Q: How does a helical minibinder grip a surface of strands where hydrophobic side chains lie among amides and acids? The target is a bacterial head decoration protein, or possibly one domain of it.

Target sequence: MDLIAESEMNVTSVIPMEGGSTLVSEGNVGKYGKVFASHNLYSNSSVKNAGNFDGEARALMEDGTAVGASLQGVWKRDGAKITINSLDDASNGDQNYAVIEVDMIEMKSKVKVYAI

Starting binder: HRPLTGEERAAAARKAELREEARELARQTRSRRVREILQILIKGGAAAKLDFVERFVAHLRERVEEEQ

Structure prediction before any mutation:
Amino acid sequence: MDLIAESEMNVTSVIPMEGGSTLVSEGNVGKYGKVFASHNLYSNSSVKNAGNFDGEARALMEDGTAVGASLQGVWKRDGAKITINSLDDASNGDQNYAVIEVDMIEMKSKVKVYAI
Amino acid sequence: HRPLTGEERAAAARKAELREEARELARQTRSRRVREILQILIKGGAAAKLDFVERFVAHLRERVEEEQ
């Protein structure tokens, strides 16, 4: 399983709501170019500071190709840090595993993308 | 509260079968990373759409078979 991208993204919004929060991010992610993503983190009443999430991503690659992805997986929080383990199902057929470390104070995330 | 349709019940049953296969694949695989991915899929798969689960299980099944 190959690491195909390692990037930093900006968390541009945190939208708190009953039952969870949505993180909105943007940044450049390797071969995918400019990526916009949302992660809807759901609170789990059974396990403190962890849960599942779903989300969407849209990529604007430099060659003009547009790629979308459905995101699904789990998150956990330790203080101001959130780790997201994401399965990404992209419209171009790519399936990736993304490990995302979010710093909620700095509003930045570090993303590692592995090709499945 | 409406009852599920026959199609909705069939889709839920197929997802349950796929999630059980994912558990079996997680036991079989020699790869820690493949096992981690399968566990993520199992945890989220009840809420995920059927085609999402089908596509990931199919791909991961192939990866585990290549190990053998």

A: It has to cover nonpolar surface without leaving polar groups buried and unpaired. All structures and effects described here are computed predictions, and real binding may differ.

Q: What does I40E do in the binder's second helix?

A: It is predicted to be severely damaging. Ile40 rests against the target's Asn85, Leu87 and Tyr97, while the glutamate variant has no reliably modelled placement. Burying a charge there is probably costly.

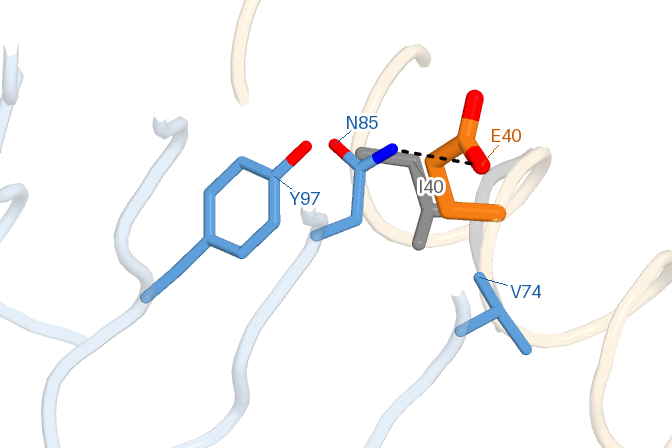
I40E near target Val74, Asn85 and Tyr97, with the old binder overlaid on the new pose, the old side chain gray, the new orange and the target blue. These views use one predicted model apiece and draw its polar contacts as dashes; the discussion ignores those that don't recur across predictions.

Q: And F52Q/F56Y, in the third helix?

A: The pair is expected to reduce affinity. Gln52 hydrogen-bonds to the backbone of target Ser70 but gives up phenylalanine's contact with Leu87. Tyr56 keeps most of the old ring's neighbors and bonds to the target backbone at Asp88 and Asn96. Even a new salt bridge from binder Lys49 to target Glu56 does not compensate, and neither mutation can be blamed alone.

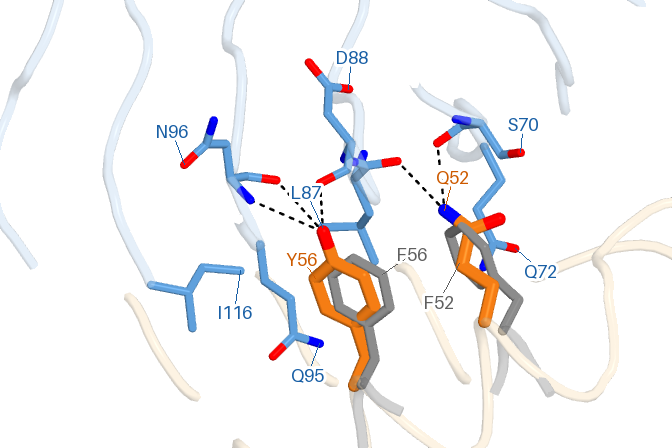
F52Q/F56Y with target Ser70, Gln72, Leu87, Asp88 and Asn96.

Q: What about R55L?

A: A large loss of affinity is expected. Arg55 forms a salt bridge with target Asp89, and with leucine the binder's position becomes uncertain, which suggests that the charge pairing matters.

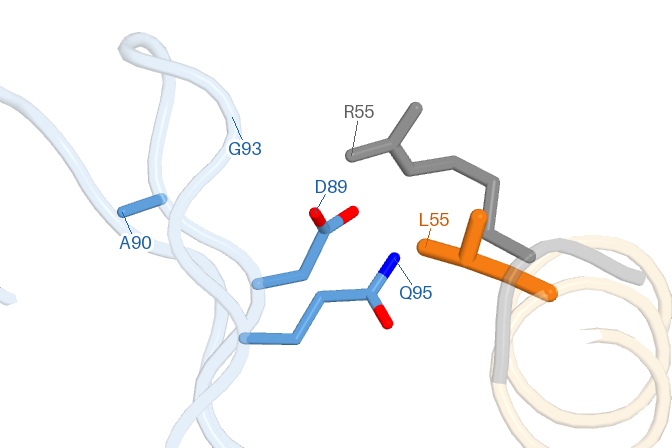
R55L beside target Asp89 and Gln95.

Q: How does F56G fare?

A: It is computed to be highly unfavorable. Phe56 lies against the target's Leu87, Asp88, Asp89, Gln95 and Ile116, and no convincing complex emerges without it. Glycine likely leaves a cavity and loosens the helix.

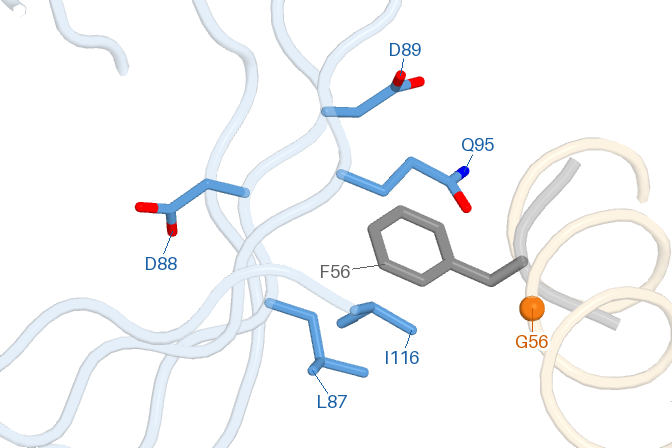
F56G among target Leu87, Asp89, Gln95 and Ile116.

Q: What happens with I37M/I40K?

A: This variant is predicted to be very damaging. Ile37 normally touches the target's Met1, Leu87, Tyr97 and Ile116, but no dependable arrangement is found with both isoleucines replaced. A charge at binder position 40 may again be responsible, though methionine could contribute.

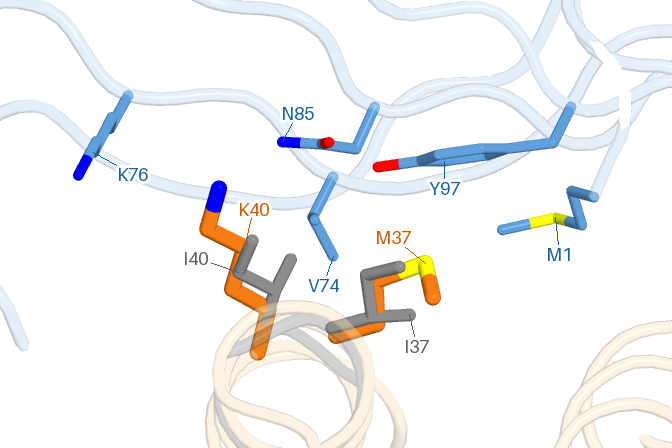
I37M/I40K near target Met1, Asn85 and Tyr97, with the old binder overlaid on the new pose.

Q: And R33K/A48M?

A: Together they are expected to enhance affinity greatly, and this variant becomes the working design. Lys33 keeps arginine's contacts with the target's Met1, Tyr97 and Tyr114. In the binder's loop, Met48 settles against target Gln72, which alanine hardly reaches. The added packing plausibly helps, but the two effects are not separated.

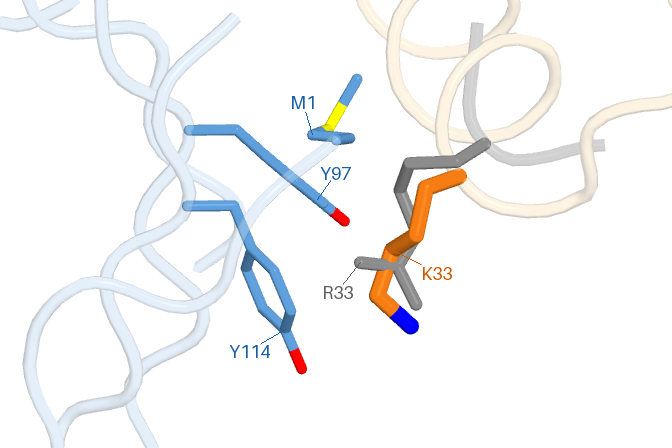
R33K with target Met1, Tyr97 and Tyr114.

Q: On that background, what does F56M do?

A: It is computed to be strongly unfavorable. Methionine still reaches the target's Leu87, Gln95 and Ile116 but loses Asp88 and Asp89, while binder Phe52 slips off target Ser70. A flexible chain seems a poor substitute for a broad ring.

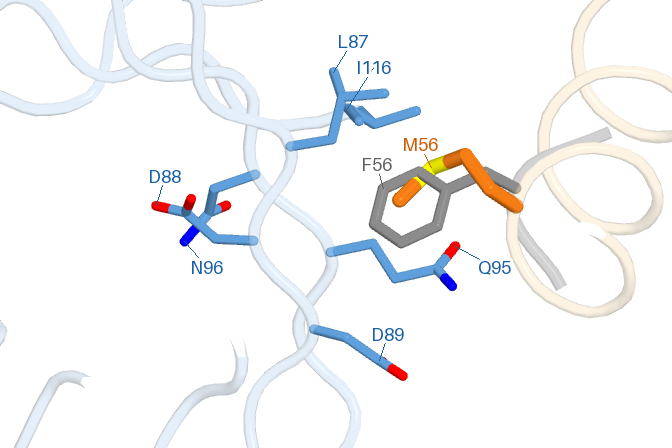
F56M with target Leu87, Asp88, Asp89 and Ile116.

Q: What about I40V?

A: Valine is predicted to be advantageous and joins the working design. It keeps target Leu87 and trades Asn85 and Tyr97 for Gly73, while binder Ile37 loses its own contact with Leu87. A smaller nonpolar side chain may fit more comfortably, although the contacts alone do not explain the gain.

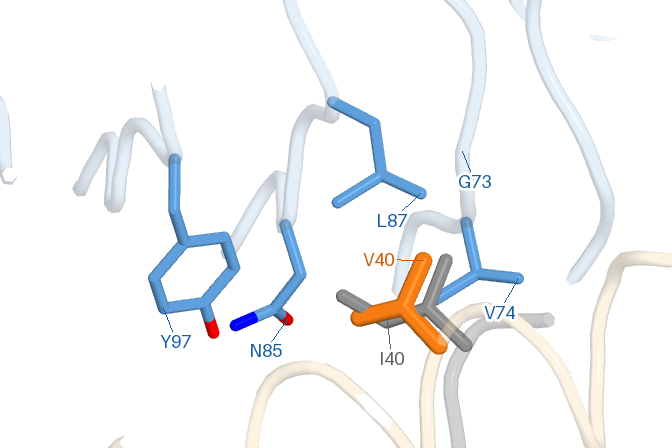
I40V among target Gly73, Asn85, Leu87 and Tyr97.

Q: How does F52S compare?

A: It is predicted to be tolerated, without benefit, so Phe52 stays. The ring touches the target's Ser70, Gln72, Leu87 and Asp89, whereas serine only grazes Gln72 and Asp89. Evidently a residue can look well packed yet contribute little.

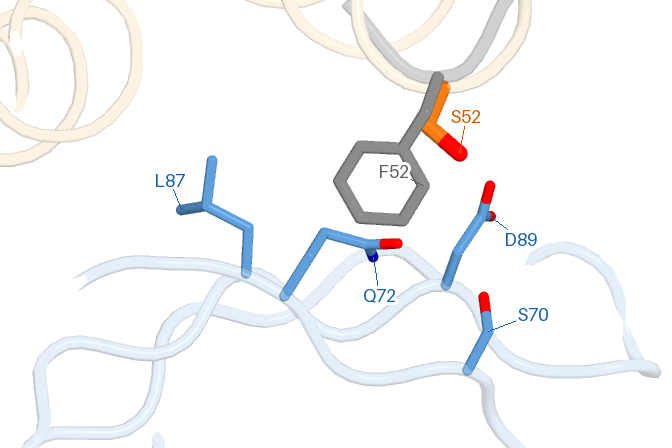
F52S with target Ser70, Gln72, Leu87 and Asp89.

Q: And E36Q?

A: Expected affinity is essentially unchanged, and Glu36 is retained. Glutamine still leans on target Tyr97 but drops the hydrogen bond to it, so that bond appears dispensable.

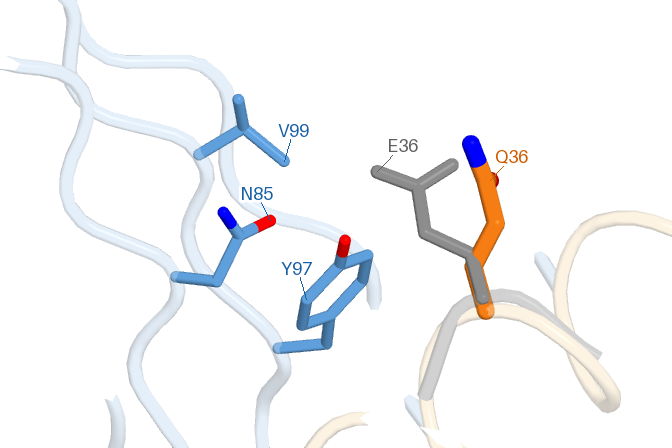
E36Q near target Asn85, Tyr97 and Val99.

Q: What comes of K33S/R55K?

A: The pair is computed to be neutral and is not carried forward. Ser33 keeps target Met1 but loses Tyr97 and Tyr114. Lys55 preserves the salt bridge to target Asp89, which leucine cannot make, suggesting that either positive side chain serves.

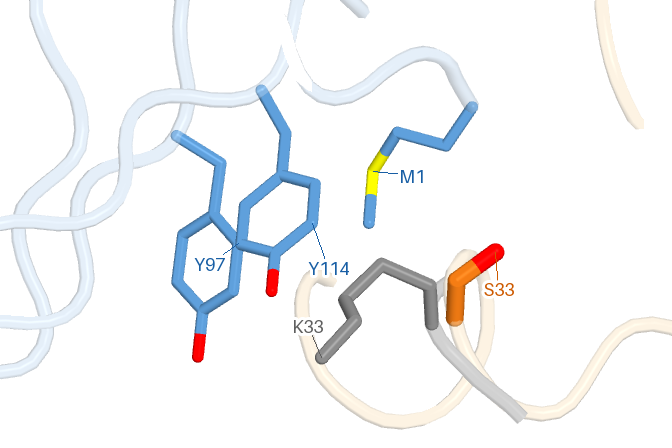
K33S beside target Met1, Tyr97 and Tyr114.

Q: What about K33Y/M48H?

A: This variant is expected to reduce affinity sharply. Tyr33 touches the target's Met1 and Tyr114 but loses lysine's contact with Tyr97 and hydrogen bond to Tyr114. His48 merely brushes target Gln72 and Gly73. Since the serine variant tolerates similar losses at position 33, suspicion falls on replacing Met48, though tyrosine's bulk could also matter.

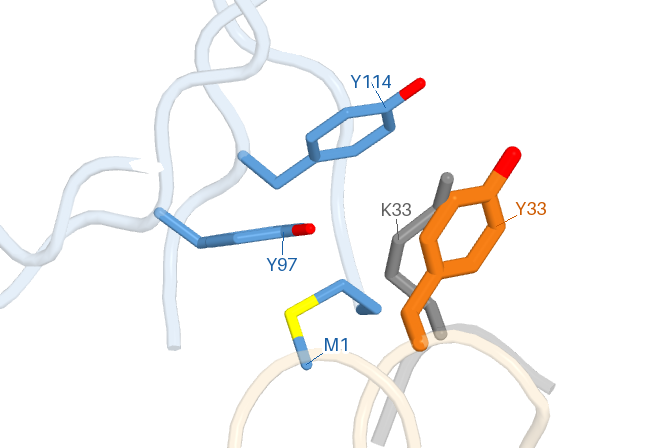
K33Y with target Met1, Tyr97 and Tyr114.

Q: And M48R alone?

A: It is predicted to be highly damaging. Arginine maintains contact with target Gln72 and adds hydrogen bonds to Asn52 and the Gly73 backbone, so the contacts offer no obvious explanation. Stripping water from its charge may cost more than those bonds return.

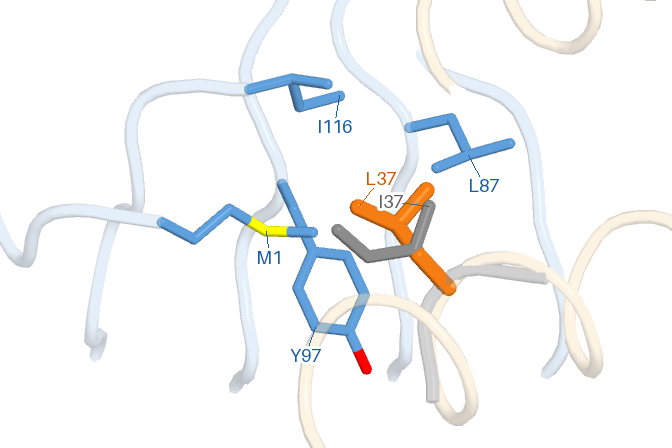
I37L with target Met1, Leu87, Tyr97 and Ile116.

Q: What does I37L/F56N do?

A: The combination is computed to be very unfavorable. Leu37 keeps isoleucine's contacts and adds target Leu87. Asn56, however, loses the target's Asp89 and Gln95 and scarcely reaches Leu87 and Ile116. Losing the ring is the likelier cause, given the single mutations at that position.

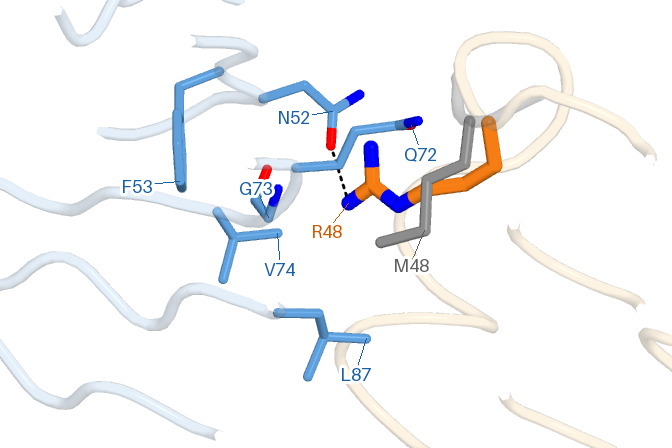
M48R with target Asn52, Gln72 and Gly73.

Q: How about F56W/L60F?

A: The pair is predicted to be tolerated, leaving the working design as it is. Trp56 covers phenylalanine's site, adds the target's Asp88 and Asn96, and hydrogen-bonds to Asp89. Phe60 meets target Ile116 more fully than leucine does. Losses may offset this, as binder Ile37 leaves Ile116 and binder His59 loses its bond to target Gln95.

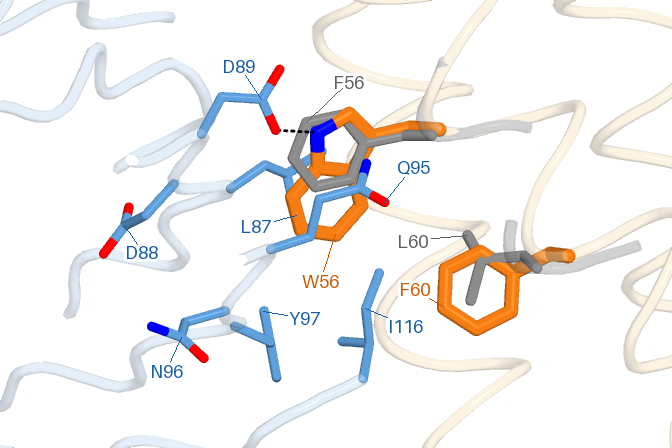
F56W/L60F among target Leu87, Asp89, Asn96 and Ile116.

Q: And V34F/F56Q?

A: Affinity is expected to fall steeply. Phe34 touches target Met1, as valine does. Gln56 keeps target Leu87 and hydrogen-bonds to Gln95 but loses Asp89 and Ile116, while binder His59 gives up its bond to Gln95. The missing ring is again the probable cause, though it is not isolated here.

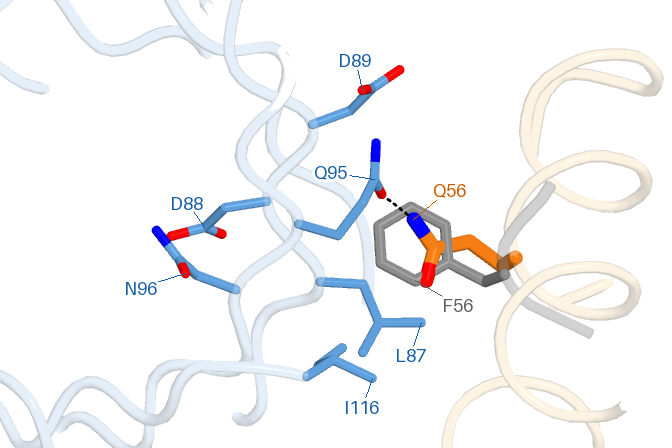
F56Q with target Leu87, Asp89, Gln95 and Ile116.

Q: What does H59R do?

A: It is computed to be favorable and is kept. Arg59 exchanges histidine's hydrogen bond to target Gln95 for packing, while still touching Ile116 and bonding to its backbone. Binder Arg55 gains a backbone hydrogen bond with Gln95, and binder Leu60 closes against Ile116, so the benefit may be spread along the helix.

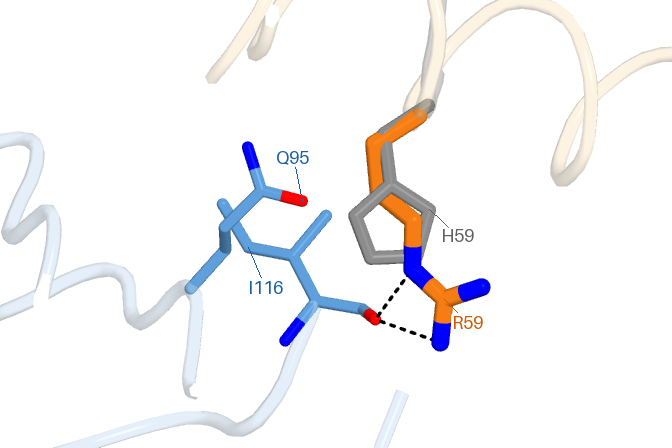
H59R beside target Gln95 and Ile116.

Q: Which design ranks best overall?

A: The one carrying R33K/I40V/A48M/H59R. Its interface is confidently modelled, and its predicted affinity is far above that of the starting binder.

Final binder: HRPLTGEERAAAARKAELREEARELARQTRSRKVREILQVLIKGGAAMKLDFVERFVARLRERVEEEQ

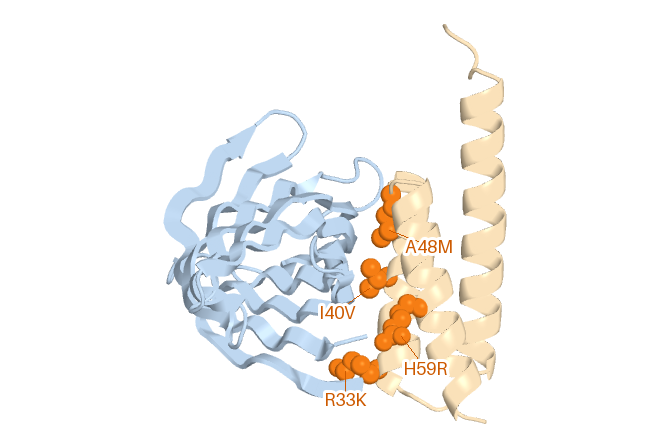
The final complex, with the target pale blue, the binder pale orange and the side chains changed by R33K/I40V/A48M/H59R as orange spheres.

Q: What does this target want from a binder?

A: The predictions favor an aromatic ring at binder position 56, over the target's Leu87, Gln95 and Ile116. Phenylalanine suits it, and tryptophan is tolerated alongside L60F. They also favor a positive charge at binder position 55 facing target Asp89, a compact nonpolar residue at 40, methionine at 48 against target Gln72, and arginine at 59 near target Ile116. Binder positions 33, 36 and 52 each accept some change.

They disfavor small or nonaromatic residues at 56, charge at 40, leucine at 55 and arginine at 48. Extra hydrogen bonds are not, by themselves, a sign of higher predicted affinity.